The starting design was a nanobody set against a YCII-related domain-containing protein from Bacteroidota. Its CDR3 loop ran along a target strand and touched an adjoining helix, with CDR1, CDR2 and framework residues completing the interface. All structures and binding outcomes described here were computed, not measured.

Target sequence: MHFILTYNTVDRFNDRKMRFRKEHLELVREYYDTGILIMGGALLEPNDVAVLIFKCESPREVEQFITSDPYYKNGLINSFDIRPWSVAIGGKSAPN

Starting nanobody: DVQLVESGGGLVQPGGSLRLSCAASGDIAIISRNGWYRQAPGKQRELVATIREDGPPNYADSVKGRFTISRDNAKNTVYLQMNSLRPEDTAVYYCNAMVRNPSGSVRMYWGQGTLVTVSS

Structure prediction before any mutation:
Amino acid sequence: MHFILTYNTVDRFNDRKMRFRKEHLELVREYYDTGILIMGGALLEPNDVAVLIFKCESPREVEQFITSDPYYKNGLINSFDIRPWSVAIGGKSAPN
Amino acid sequence: DVQLVESGGGLVQPGGSLRLSCAASGDIAIISRNGWYRQAPGKQRELVATIREDGPPNYADSVKGRFTISRDNAKNTVYLQMNSLRPEDTAVYYCNAMVRNPSGSVRMYWGQGTLVTVSS
Repeated sequence: MHFILTYNTVDRFNDRKMRFRKEHLELVREYYDTGILIMGGALLEPNDVAVLIFKCESPREVEQFITSDPYYKNGLINSFDIRPWSVAIGGKSAPN
Repeated sequence: DVQLVESGGGLVQPGGSLRLSCAASGDIAIISRNGWYRQAPGKQRELVATIREDGPPNYADSVKGRFTISRDNAKNTVYLQMNSLRPEDTAVYYCNAMVRNPSGSVRMYWGQGTLVTVSS
């Protein structure tokens, strides 16, 4: 099963995230290395949305990522959506 | 859609207690998690406590032993019992909820906030 997490980030997110960036990237690395997080990035123009793609059995695993994320814990995320995603092409998890 | 309404804020002296409530209404399938955040003037919003539908609560270090989150699933209401309040607990308190639909999608909703002032 695949899920798309969409983060809507706060104003001045790139400045405000700096003190939490190391911890955030450690979490991201952990989830990527286990094959749960497949891909993640930020939309540009404007730069106010992050998109992360998960391969897991339940949206609960995505919720666990979010609640562990220092960006979320420290109020840098205005809102999010998790949506199940039917993959037609691509979508193979990276082997670890 | 889901709507969250906080209540129970107010002015209280240091050492006092308040109980916040957050009632959810609308198109509610499953509330998979509830959370309380707070934002003091000039600071970023910070997580205070969370509780899952099927797990133990978690707390920020600054409130452990003083605050207790609980939920009443029959009323779709989450509570924050705040004891031994300190001036640094002064903030607008926001609740949120992660709502899981039968399709497997999850969306986060916020309340409007309730002000807690701890001052002599």

Residues are numbered sequentially along each chain, and every replacement is in the nanobody. Its CDR3 residues Met98, Val106 and Met108 covered a largely nonpolar target surface including Pro59, Tyr72, Phe80 and Ile82. Nearby, the nanobody formed salt bridges with target Arg60, Glu63 and Asp81.

## Design 1

Glu53Ile+Asn96Ser lowered predicted affinity, and no reliable binding pose emerged. Glu53 in CDR2 had paired with target Arg60, while Asn96 in CDR3 had hydrogen-bonded to target Tyr72. Isoleucine cannot form a salt bridge and serine has a shorter reach, so either could have been responsible.

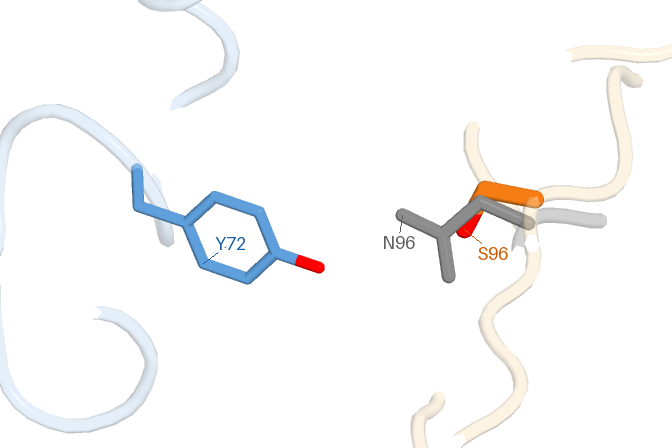
Asn96Ser beside target Tyr72, with the old side chain gray, the new one orange and target residues blue. Each close-up shows one of several predicted models, with close polar atoms joined by dashes; the text follows the consensus of the predictions, so the two can differ.

## Design 2

With Glu53Met+Arg100Gly+Ser105Gly, the modelled interaction got weaker and the pose became uncertain. The replacements removed the charges pairing Glu53 with target Arg60 and Arg100 with target Glu63, along with the serine side chain resting on target Arg83. The glycines may also have loosened CDR3.

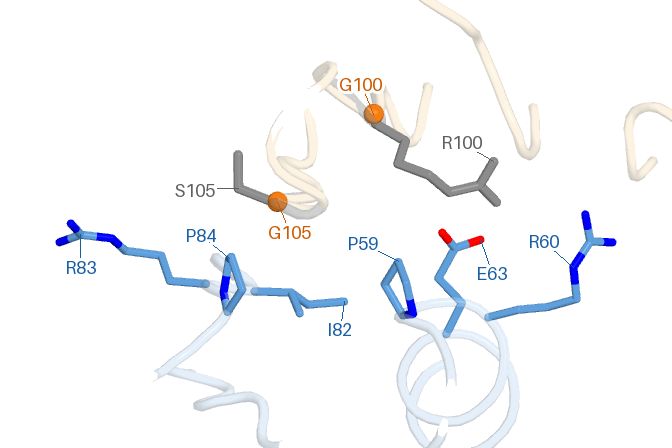
Arg100Gly and Ser105Gly near target Pro59, Arg60, Glu63 and Arg83.

## Design 3

Asp54Tyr+Gly104Glu+Val106Tyr was expected to be a weaker binder and could not be placed reliably. Asp54 had paired with target Arg60, Gly104 had grazed the surface, and Val106 had nestled against target Pro59, Glu63 and Ile82. Lost charge or added bulk could explain the result.

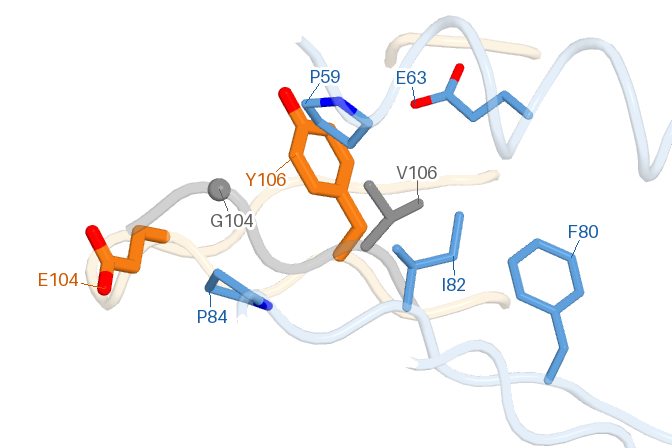
Val106Tyr and Gly104Glu, laid onto the earlier pose, near target Pro59, Ile82 and Pro84.

## Design 4

Predicted affinity fell with Ser32Tyr+Asp54Met+Met98Arg, again without a dependable pose. Ser32 in CDR1 had hydrogen-bonded to target Glu63, and Asp54 had paired with target Arg60. Met98 had lain against target Tyr72 and Phe80, where a charged arginine might be costly to bury.

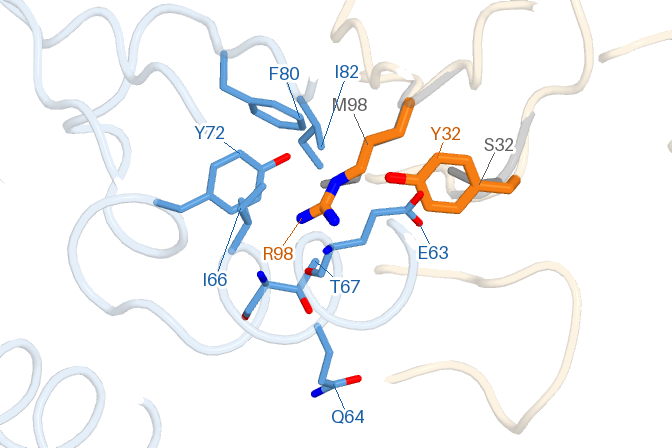
Met98Arg and Ser32Tyr, laid onto the earlier pose, near target Glu63, Tyr72 and Phe80.

## Design 5

Glu53Asp left predicted affinity about the same. The shorter acid still reached target Arg60, suggesting that this salt bridge tolerated a change in length. The starting design remained the best design so far.

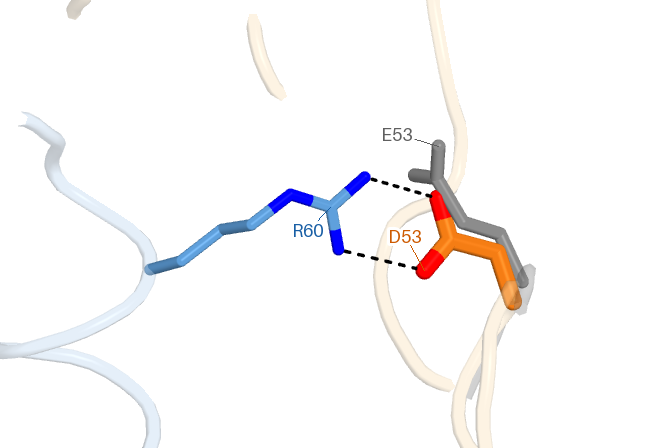
Glu53Asp beside target Arg60.

## Design 6

Arg33Val+Pro102Arg+Val106Ile made little difference to the modelled interaction and was not kept. In CDR1, Val33 retained contact with target Thr67 but gave up the arginine's bonds to target Glu63 and Gln64. Ile106 reproduced the valine's contacts, and neither residue at 102 engaged the target steadily. Elsewhere, Met98 reached target Ile66, while framework Arg45 lost a backbone hydrogen bond.

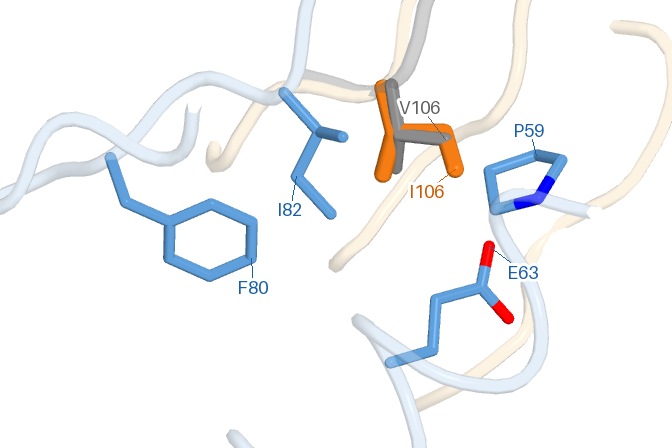
Val106Ile among target Pro59, Glu63, Phe80 and Ile82.

## Design 7

Val106Trp was expected to be a weaker binder, with no trustworthy pose. Valine had fitted against target Pro59 and Ile82 while its backbone hydrogen-bonded to that of Ile82. Since isoleucine had preserved this arrangement, tryptophan was probably too large.

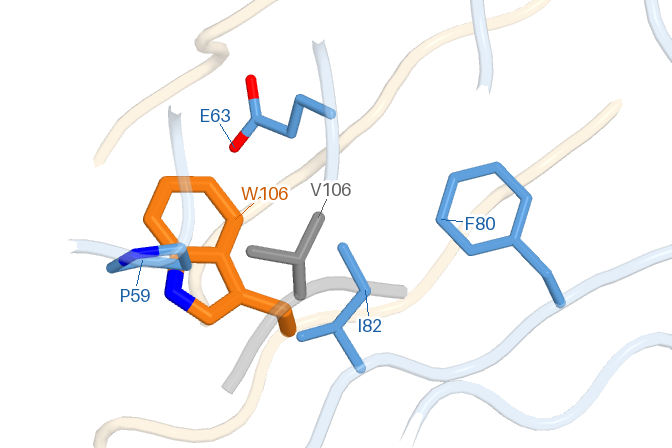
Val106Trp, laid onto the earlier pose, among target Pro59, Glu63, Phe80 and Ile82.

## Design 8

The modelled interaction weakened with Arg33Lys+Asn96Phe+Ser105Thr, leaving the pose unresolved. Lysine preserved the charge that had faced target Glu63, and threonine added only a methyl group near target Arg83. Phenylalanine was the sharpest departure, unable to make the hydrogen bond between Asn96 and target Tyr72.

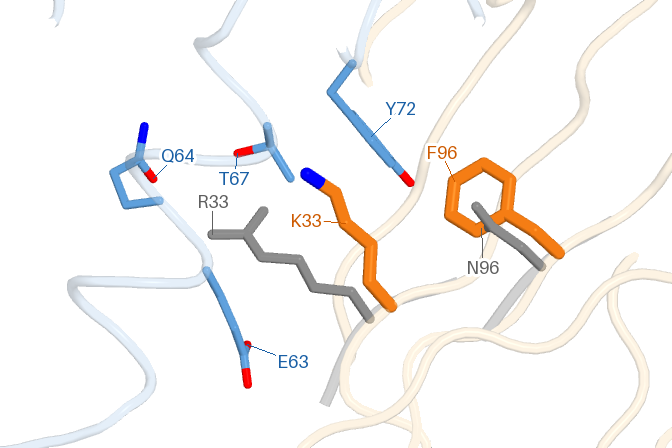
Arg33Lys and Asn96Phe near target Glu63, Gln64, Thr67 and Tyr72.

## Design 9

Asn96Phe alone also lowered predicted affinity and gave no reliable pose, so it could account for the previous result. A compact polar group seemed to suit the space beside target Tyr72 better than a large nonpolar ring.

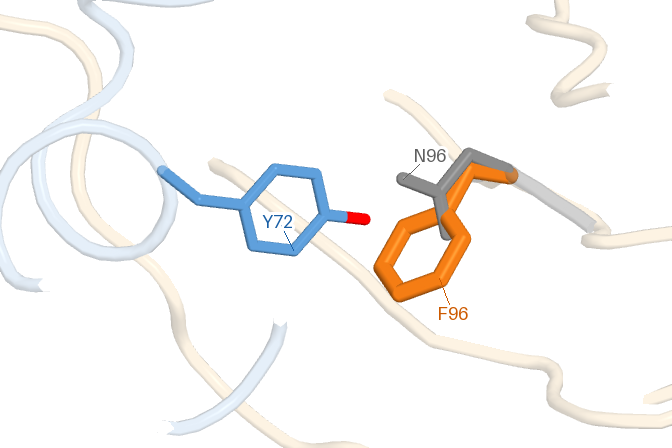
Asn96Phe, laid onto the earlier pose, beside target Tyr72.

## Design 10

Arg33Val+Ser105Thr had much higher predicted affinity and became the best design so far. Val33 again touched only target Thr67, and Met98 again reached target Ile66. Thr105 merely brushed the target strand where serine had rested on Arg83.

Removing the long, charged arginine may have let the nonpolar surfaces settle together. However, Arg33Val had brought no net gain with other partners in design 6, and the contacts do not explain the size of this one.

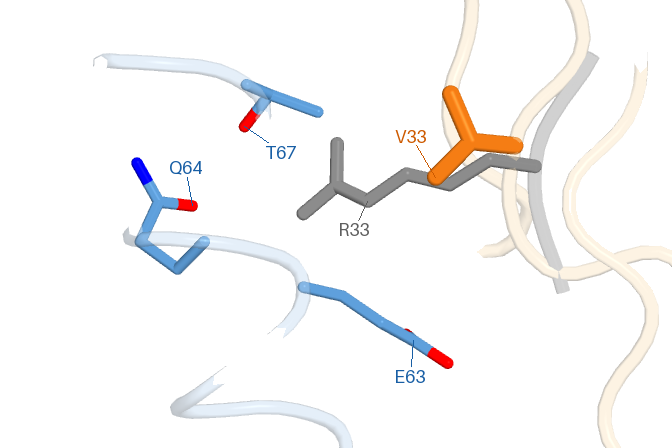
Arg33Val near target Glu63, Gln64 and Thr67.

## Design 11

Val106Ile+Met108Phe weakened the modelled interaction relative to the new best design. Both residues kept their partners, with Phe108 against target Tyr72, Ser79 and Phe80. Polar contacts formed with target Arg16 and Asp81, but Asn96 lost its hydrogen bond to target Tyr72, and framework Leu47 its backbone bond to target Lys73. The rigid ring may have nudged the interface out of position.

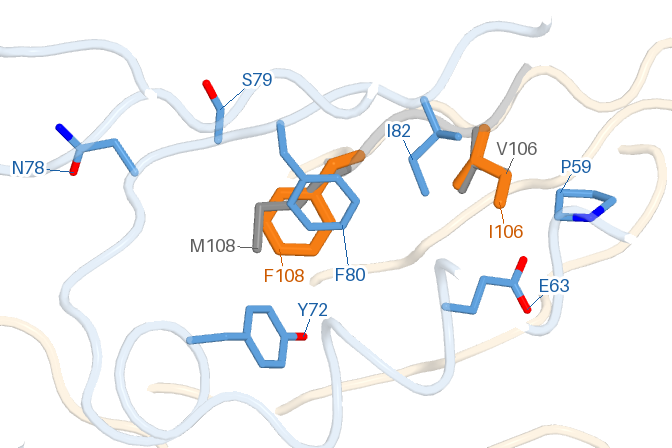
Val106Ile and Met108Phe near target Pro59, Tyr72, Phe80 and Ile82.

## Design 12

Predicted affinity was lower for Glu53Ser+Gly104Tyr+Thr105Pro. Pro105 lay against target Asp81 and Arg83, closer than threonine had, but Tyr104 found no steady partner and Ser53 gave up the salt bridge to target Arg60. Those costs may have outweighed the added packing.

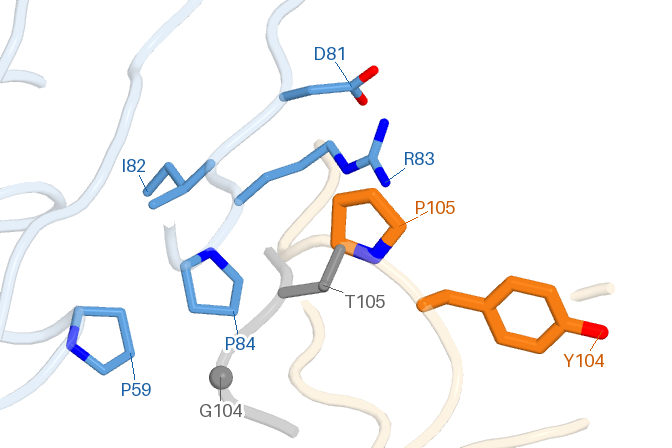
Thr105Pro and Gly104Tyr near target Pro59, Asp81, Arg83 and Pro84.

## Design 13

Met108Leu was expected to be a stronger binder and was carried forward. Methionine had touched target Tyr72, Ser79 and Phe80, whereas leucine rested only on Phe80, so the contacts do not explain the gain. A branched, less flexible side chain may simply have fitted at lower cost.

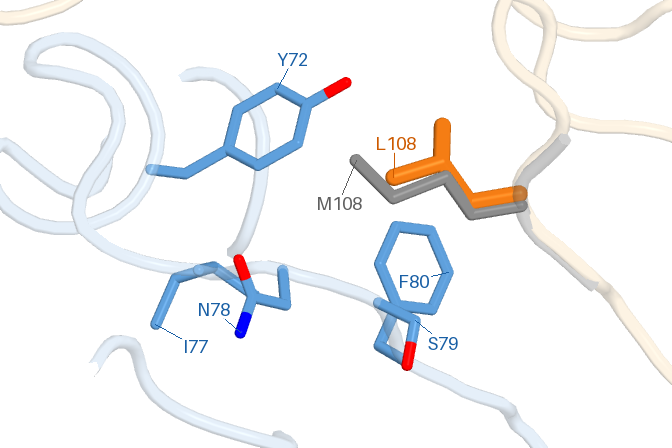
Met108Leu near target Tyr72, Ser79 and Phe80.

## Design 14

The modelled interaction got stronger with Met98Phe+Arg100Glu+Val106Ile, which became the best design so far. Phe98 kept the methionine's contacts, including target Tyr72 and Phe80, and extended to target Thr67. Glu100 traded the arginine's salt bridge with target Glu63 for one with target Arg60, as Asp54 let go of that partner. Ile106 stayed on target Pro59 and Ile82, and Leu108 now also touched target Tyr72 and Ser79. Fuller packing and better charge matching were both plausible causes, but no replacement was isolated.

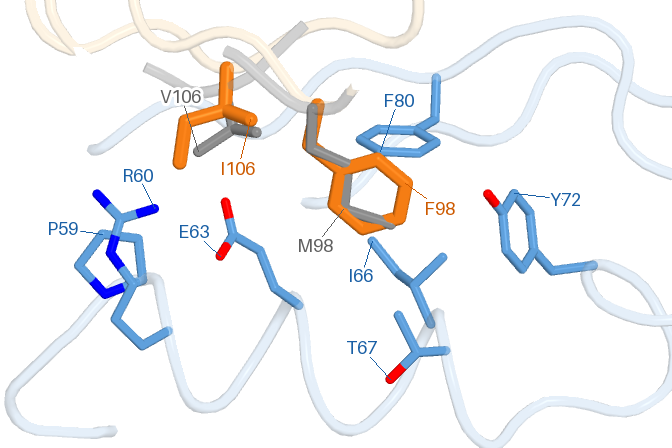
Met98Phe and Val106Ile near target Pro59, Ile66, Thr67, Tyr72 and Phe80.

## Design 15

Glu100Ile+Gly104Asn was expected to be a much weaker binder. Ile100 lay against target Arg60 without balancing its charge, although Glu53 paired with it instead. Asn104 pressed on target Pro59, whereas glycine had only skimmed the nearby strand. Either the lost acid or a disturbed CDR3 turn could have been responsible.

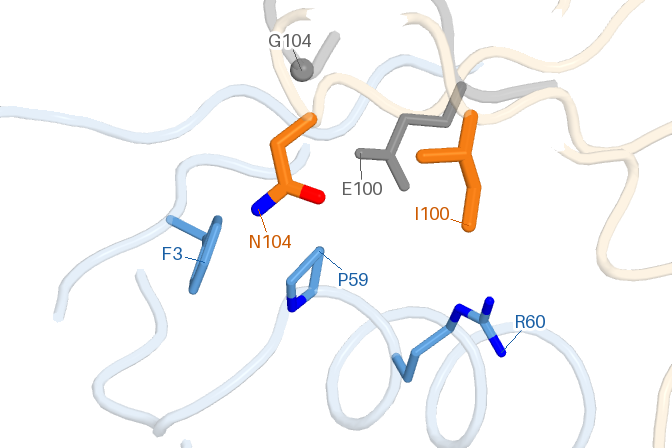
Gly104Asn and Glu100Ile near target Phe3, Pro59 and Arg60.

## Design 16

Ser32Thr+Thr105Ser+Leu108Val lowered predicted affinity. Thr32 kept the hydrogen bond to target Glu63, and position 105 stayed peripheral. The shorter Val108, however, lacked the leucine's contact with target Tyr72 and its backbone bond to target Phe80. Framework Tyr37 also lost its hydrogen bond to the Tyr72 backbone. Despite new contacts elsewhere, this patch may have been underfilled.

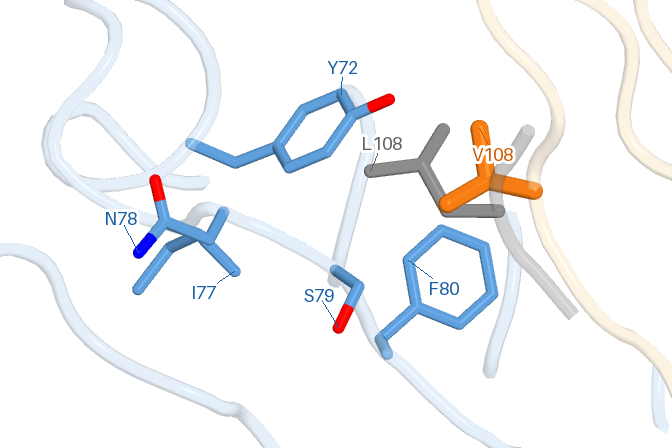
Leu108Val near target Tyr72, Ser79 and Phe80.

## Design 17

With Ala29Arg+Ile30Ser+Arg52Met, predicted affinity was essentially unchanged, and the replacements were not kept. CDR1 positions 29 and 30 had little or no target contact before or after. In CDR2, Met52 only grazed target Gln64, on which arginine had rested. Glu100 lost its salt bridge to target Arg60 while Arg107 gained one to target Asp81, possibly in compensation.

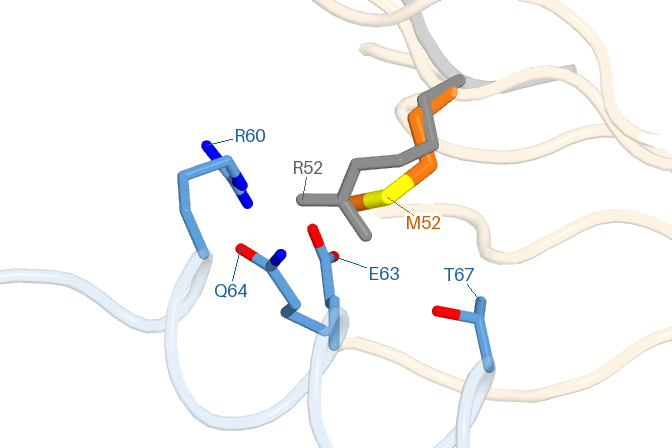
Arg52Met near target Arg60, Glu63, Gln64 and Thr67.

## What the predictions favor

Design 14 was the best overall, with a confidently modelled interface and far higher predicted affinity than the starting design. It carried Arg33Val+Met98Phe+Arg100Glu+Ser105Thr+Val106Ile+Met108Leu.

Final nanobody: DVQLVESGGGLVQPGGSLRLSCAASGDIAIISVNGWYRQAPGKQRELVATIREDGPPNYADSVKGRFTISRDNAKNTVYLQMNSLRPEDTAVYYCNAFVENPSGTIRLYWGQGTLVTVSS

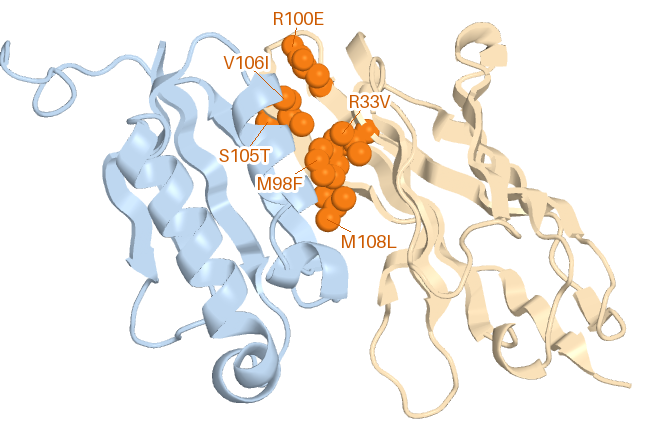
The final complex, with the target pale blue, the nanobody pale orange and side chains that differ from the start as orange spheres.

The predictions favor a closely fitted nonpolar CDR3 surface: phenylalanine at 98 against target Ile66, Tyr72 and Phe80, valine or isoleucine at 106 against target Pro59 and Ile82, and leucine at 108 on target Phe80. Backbone hydrogen bonds from 106 and 108 fasten the loop to the target strand.

Around this core, they favor Asn96 and Tyr37 bonding to target Tyr72, a small hydroxyl side chain at 32 for target Glu63, and acidic residues facing target Arg60, including Glu100. Valine at 33 with threonine at 105 was favored as a pair.

The clearest things to avoid are tryptophan at 106 and phenylalanine at 96, each of which lowered predicted affinity alone. On evidence from combined replacements only, the predictions also disfavor arginine at 98, phenylalanine or valine at 108, anything larger than glycine at 104, and loss of the acids near target Arg60.